Researcher: How does a nanobody grip a site that mixes an exposed strand, small hydrophobic patches and charges of both signs? The target is an IPExxxVDY family protein from Cytophagales.

Target sequence: MIGIDIGRVIISGDTDIPNQFFSEDYLSVLPVNQAFDAIRQIVEKYGSTKVHLVSKCGELTQQRTLHWLDHHQFFETTGVFRSQVWFCRERHEKQGICEAQGIRTFIDDRFTVLQHLLELDRLLLFCPSEKELEAFEAAQKPEKIQIVDGWETALKVLIK

Starting nanobody: QVKLQESGGGLVQPGGSLRLSCASSVPFSKLHFRGWYRQAPGKQRELVAGIFDDGNTEYADSVKGRFTISRDDAKNTVFLQMNSLTTEDTAVYYCNAVTERSRRFQEYWGQGTQVTVSS

Folding the sequences together gives this model.
Amino acid sequence: MIGIDIGRVIISGDTDIPNQFFSEDYLSVLPVNQAFDAIRQIVEKYGSTKVHLVSKCGELTQQRTLHWLDHHQFFETTGVFRSQVWFCRERHEKQGICEAQGIRTFIDDRFTVLQHLLELDRLLLFCPSEKELEAFEAAQKPEKIQIVDGWETALKVLIK
Amino acid sequence: QVKLQESGGGLVQPGGSLRLSCASSVPFSKLHFRGWYRQAPGKQRELVAGIFDDGNTEYADSVKGRFTISRDDAKNTVFLQMNSLTTEDTAVYYCNAVTERSRRFQEYWGQGTQVTVSS
């Protein structure tokens, strides 16, 4: 089972309009480059039941995230099931979701999330910010965490 | 730094064959992926064939049965044997590799070799 973060992994965090995802124009925020196509290929390889989305956010952001995914036709394009999108409020809560759903591989842009998931089999740190890289290095680069710099590379190391 | 060098491209008539080679500056045992992509004018780059870390191969549907990817670990070289070529195979062919260094997966690309299929 593969778990995938949403923010800055599927929904772009960078835009010409500052704080756009928290404005009334949030549906115009673009997908991360190649995210939809890469996730579609993962679903084709492993099946829809093997891919989960897991996001830590507040209630308003949860509603906007679901509207964004529908607006951009994410589920129709990738084959991910709507019933396999999970939300939590705190970073450490992703561990409980992973255990309950049998998720053993996780992709997140934040080391400060992945450090709670070290019991999983595989952890990918996706396009981390400089701050997240500094935190990763300060923790002496736990061996289970590997960095990928985009979906093209992530796809190649996720497909067995 | 990984360096990839393609060779074997050129002009060929429909129905002909070419063999592409890509030499790597590092041992293939250190690669998690090695393969070939192509890009025709005005189109997006697409995977043609790849060899993954577990030894599994993947091919684009459009080349299955006509193209064969192989490797020679002693020479650090990956090959693409291209048979029954058509004008639709005309593209720049790129060698691609993925390796891990210091917990970061890094992707490397060759400069490309032109394949032109025309009568």

Modeller: It has to satisfy backbone groups, cover nonpolar surface and accommodate the charges all at once. The structures here are predicted, and every verdict on binding is computed from them rather than measured. Numbering is sequential along each chain, not an antibody scheme.

At the start, the binder's CDR3 lies along the target's strand, with R103 and F105 making backbone hydrogen bonds to target I147. On the neighbouring helix, target K156 is surrounded by binder F33, Y37, F52, N96, V98 and E107, while target E152 forms a salt bridge with framework R45.

Researcher: What happens with H32Y in CDR1 and E107Q in CDR3?

Modeller: The pair is predicted to boost binding, and this becomes the best design so far. Binder H32 has no lasting contact, whereas tyrosine hydrogen-bonds to the backbone of target K156. Binder E107 forms a salt bridge with that lysine and a hydrogen bond to target T153, but sits near the like charge of target E152. Glutamine gives up those bonds, hydrogen-bonds to E152 instead, and meets target D149 through a backbone hydrogen bond. Relief of repulsion may help, though neither swap can be credited alone.

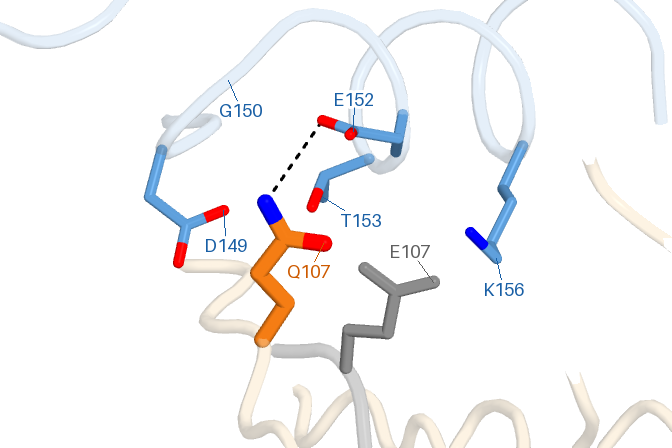
E107Q beside target D149, E152, T153 and K156, with the old side chain gray, the new one orange and target residues blue. In every panel, a dashed line is a polar contact in that particular model; a bond that most other predictions lack is treated as absent in the text.

Researcher: What about Y32F with R103E in CDR3?

Modeller: Predicted affinity falls sharply, and no reliable bound arrangement emerges. Phenylalanine removes the hydroxyl at binder position 32. Binder R103 hydrogen-bonds to the backbone of target K141, E143 and I145, and glutamate would replace a hydrogen-bond donor with a negative charge near target E143. That is a plausible problem, but the swaps are not separated.

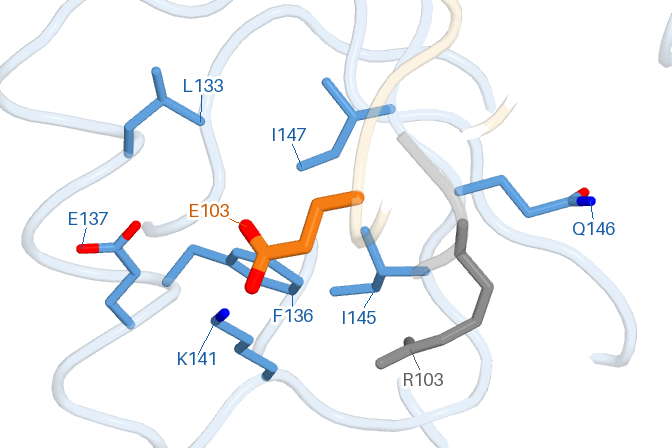
R103E laid onto the earlier pose, near target F136, K141 and I145 to I147.

Researcher: And F33I in CDR1 with N56S in CDR2?

Modeller: This design scores far below the best design so far, with no dependable placement on the target. Binder F33 rests against target K156, while binder N56 has no persistent contact. Losing a flat ring beside the lysine is the likelier cause, though that is an inference.

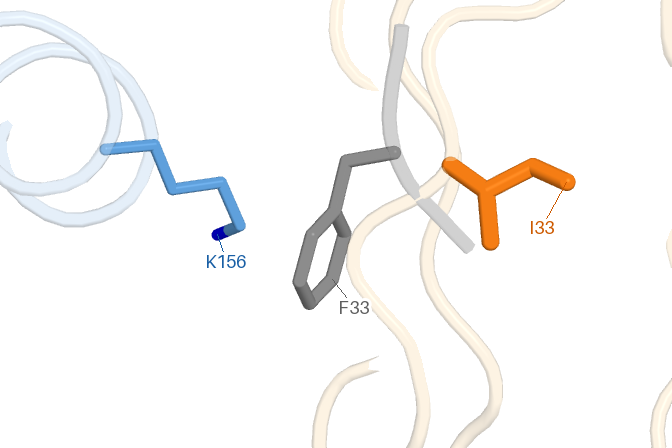
F33I laid onto the earlier pose, beside target K156.

Researcher: How do F33Y and R103D fare?

Modeller: They are predicted to be strongly deleterious, and the binding mode is again uncertain. Tyrosine keeps the ring that meets target K156 but adds a hydroxyl. Aspartate is short and acidic, so it cannot offer the target's backbone the donors that arginine does. Either swap could be responsible.

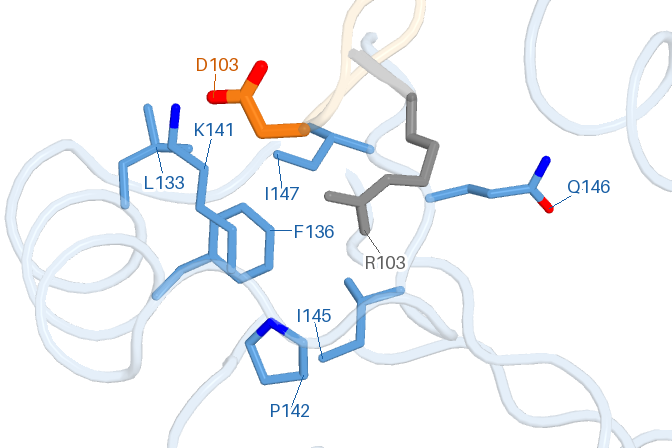
R103D laid onto the earlier pose, near target K141, P142 and I145 to I147.

Researcher: What does N96D do, at the base of CDR3?

Modeller: Predicted affinity rises, making this the best design so far. Binder N96 only grazes target K156 in the preceding best. Aspartate, nearly the same size, forms a salt bridge with it, although binder Y37 loses its nonpolar contact with the lysine. As the only swap, N96D gets the credit, probably because it supplies a countercharge without added bulk.

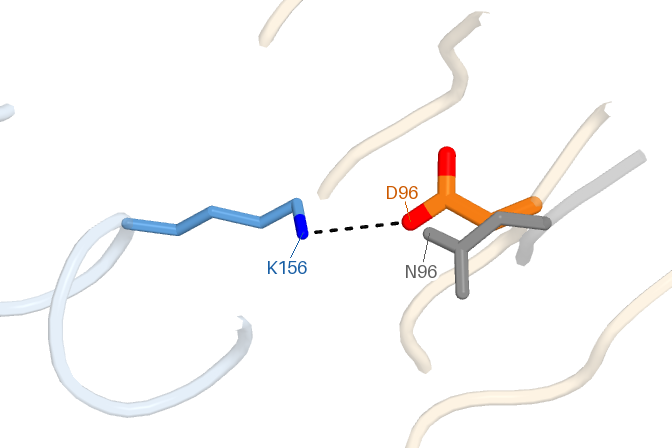
N96D beside target K156.

Researcher: And V98I, further along CDR3?

Modeller: It is predicted to be neutral, so valine stays. Binder V98 touches target K156, and the larger isoleucine also reaches target T153. However, K156 loses its bonds to binder D96 and Y37 while gaining a salt bridge with binder E58. The gains and losses may cancel.

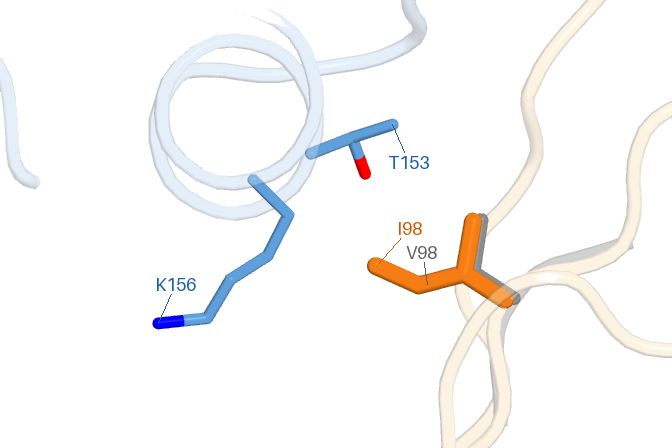
V98I beside target T153 and K156.

Researcher: What about F33E together with F105L in CDR3?

Modeller: That combination is predicted to diminish binding and is not kept. Binder E33 still lies against target K156 and adds a salt bridge to it. Binder F105 covers target Q146, V148, T153 and V157, whereas leucine misses V148. Binder V98 also loses touch with K156. An extra salt bridge evidently does not guarantee a better design.

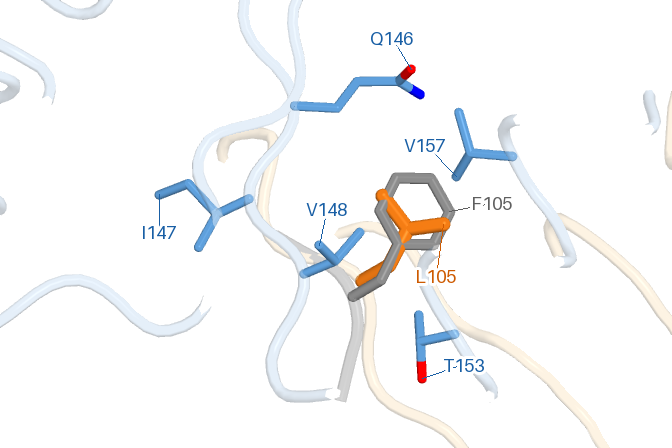
F105L among target Q146, I147, V148, T153 and V157.

Researcher: How about Y32F with F52Y in CDR2?

Modeller: These swaps are predicted to be beneficial, and the best design so far now carries both. Binder Y32, by this stage leaning on target K160, gives way to a phenylalanine that contacts both K156 and K160. Binder position 52 touches the same lysines with either ring. Aromatic faces suit the long hydrocarbon part of lysine, so fuller coverage may explain the gain, though the credit cannot be divided. Binder Q107 loses its hydrogen bond to target E152 along the way.

Since phenylalanine is tolerated at 32 here, R103E looks the likelier cause of the earlier loss with Y32F.

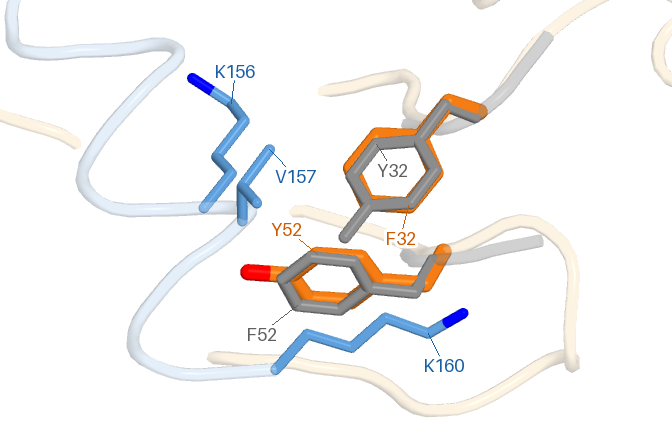
Y32F and F52Y beside target K156, V157 and K160.

Researcher: What does F105L do by itself?

Modeller: It scores below the best design so far, and phenylalanine stays. Leucine preserves the backbone pairing with target I147 and still touches V157, but loses target Q146, V148 and T153. The broad ring seems to fill the space between strand and helix better. This could also account for some of the loss when F105L accompanies F33E.

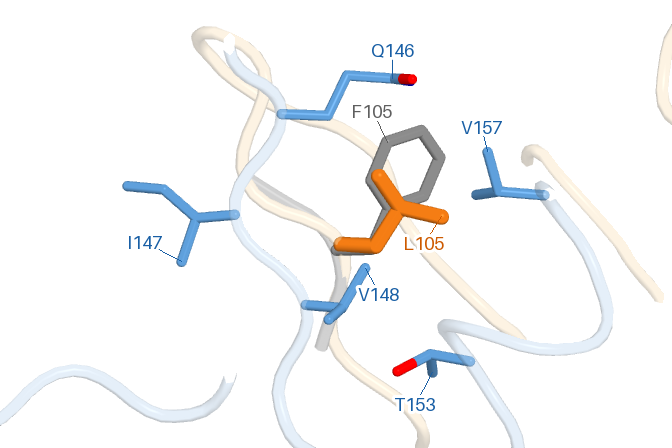
F105L on its own, facing target Q146, V148, T153 and V157.

Researcher: And F32L with Q106H in CDR3?

Modeller: A large fall in affinity is predicted. Binder L32 touches target V157 and K160 but leaves K156. Binder Q106 only brushes target D149, and histidine has no sustained contact. Binder R103 also loses hydrogen bonds to the backbone of target E143 and I145. Both the missing ring and a disturbed CDR3 could contribute.

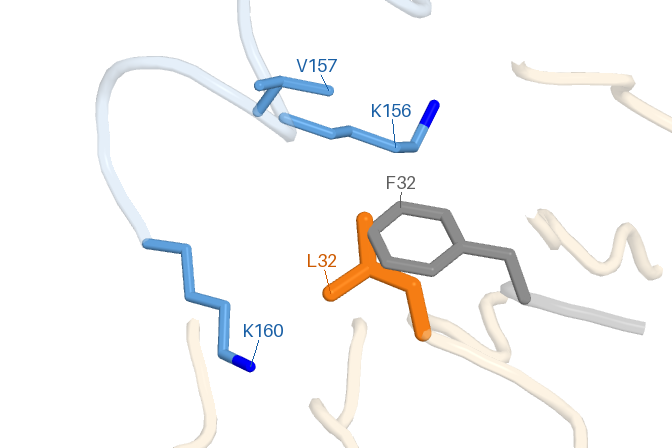
F32L beside target K156, V157 and K160.

Researcher: What comes of F32V and F105Y?

Modeller: They are predicted to diminish binding greatly. The short valine at binder position 32 loses both target lysines, K156 and K160. Binder Y105 gains a hydrogen bond to target Q146 and backbone pairing with D149, but no longer covers T153. The new bonds do not rescue the design. Both designs with an aliphatic residue at 32 fare poorly, which suggests a preference for a ring, though each has another swap.

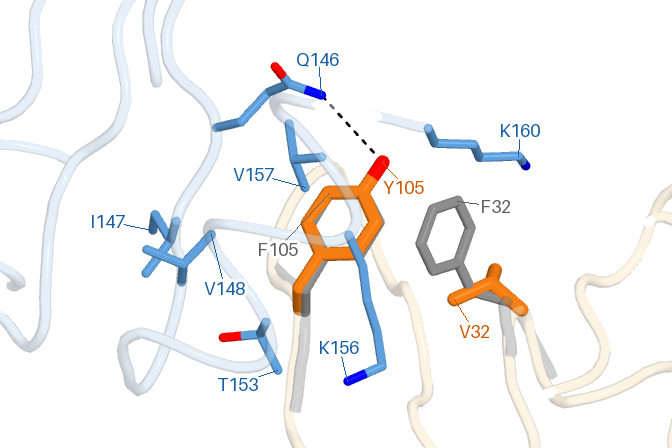
F105Y and F32V near target Q146, V148, T153, K156, V157 and K160.

Researcher: What about Y52I with V98M?

Modeller: The design scores far below the best design so far, and the prediction settles on no trustworthy complex. Binder Y52 lies against target K156 and K160, and binder V98 against K156. Removing a ring and introducing a longer, flexible side chain may disrupt that enclosure, but no dependable new contacts are available to confirm it.

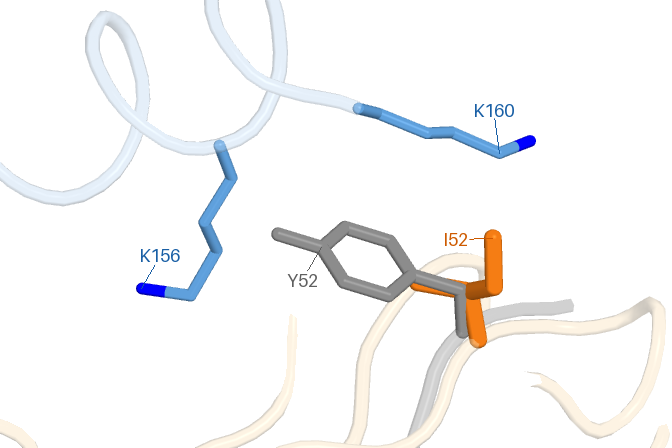
Y52I laid onto the earlier pose, beside target K156 and K160.

Researcher: And Q106N alone?

Modeller: Predicted affinity is essentially unchanged, so glutamine remains. Either amide makes only glancing contact with target D149, and shortening such a peripheral side chain seems to matter little.

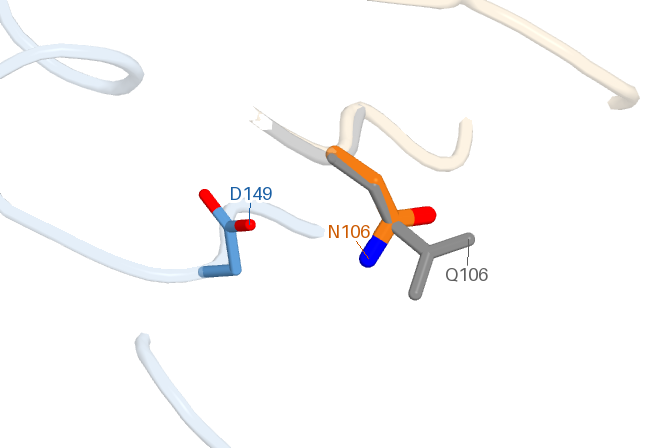
Q106N beside target D149.

Researcher: How do F33D and Y52T fare?

Modeller: They are predicted to be highly deleterious. The nanobody adopts a different pose, with binder D33 touching target L60 and forming a salt bridge with R64, and binder T52 meeting target L60 and Q63. Both swaps remove rings that flank target K156, which may be why the original arrangement is lost. The new contacts belong to another site and do not compensate.

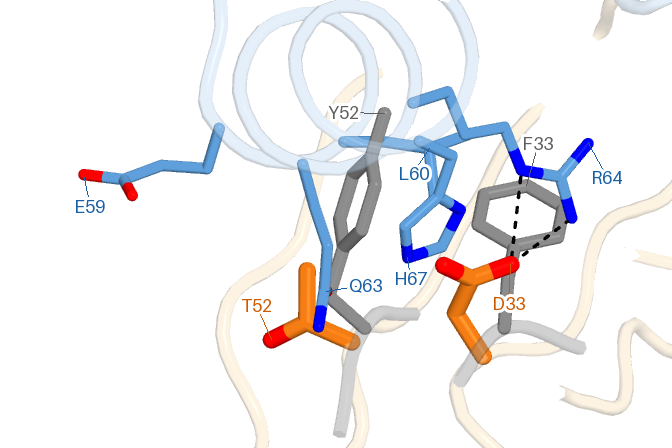
F33D and Y52T near target L60, Q63 and R64, with the old binder laid onto the new pose.

Researcher: What does R103N do?

Modeller: It is predicted to be neutral, and arginine is retained. Asparagine loses hydrogen bonds to the backbone of target K141, P142 and I145, but keeps the one to E143, the contact with Q146 and the backbone pairing with I147. Neither positive charge nor long reach appears essential here. The poor designs with glutamate or aspartate may therefore reflect an unwelcome negative charge, although both contain other swaps.

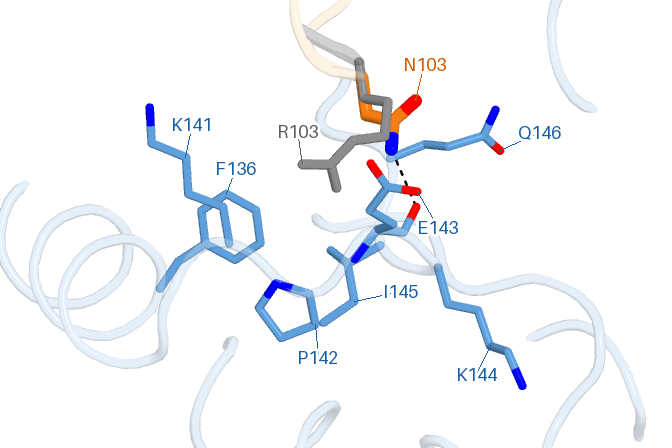
R103N beside target K141 to Q146.

Researcher: Which design is best overall?

Modeller: The one carrying H32F, F52Y, N96D and E107Q. Its predicted binding is far stronger than that of the start, and its interface is modelled with confidence.

Final nanobody: QVKLQESGGGLVQPGGSLRLSCASSVPFSKLFFRGWYRQAPGKQRELVAGIYDDGNTEYADSVKGRFTISRDDAKNTVFLQMNSLTTEDTAVYYCDAVTERSRRFQQYWGQGTQVTVSS

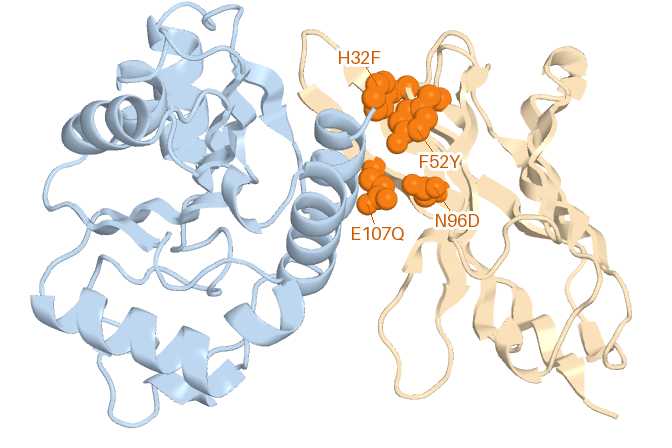
The final complex, with the target pale blue, the binder pale orange and side chains that differ from the start as orange spheres.

Researcher: So what does this target want from a binder?

Modeller: The predictions favor enclosing target K156 with aromatic rings at binder positions 32, 33 and 52, a compact hydrophobe at 98, a hydrogen bond from Y37 and a countercharge from D96. The rings at 32 and 52 also cover target K160, which pairs with binder D53. Near target E152, the favored design has binder R45 as a countercharge and a neutral glutamine at 107.

Along the target's strand, they favor backbone pairing with I147 from binder positions 103 and 105, a hydrogen-bond donor such as arginine or asparagine at 103, and phenylalanine at 105 to span target Q146, V148, T153 and V157.

They disfavor leucine at binder position 105. On the less certain evidence of paired swaps, they also argue against acids at 103, replacing F33, and giving up the rings at 32 or 52.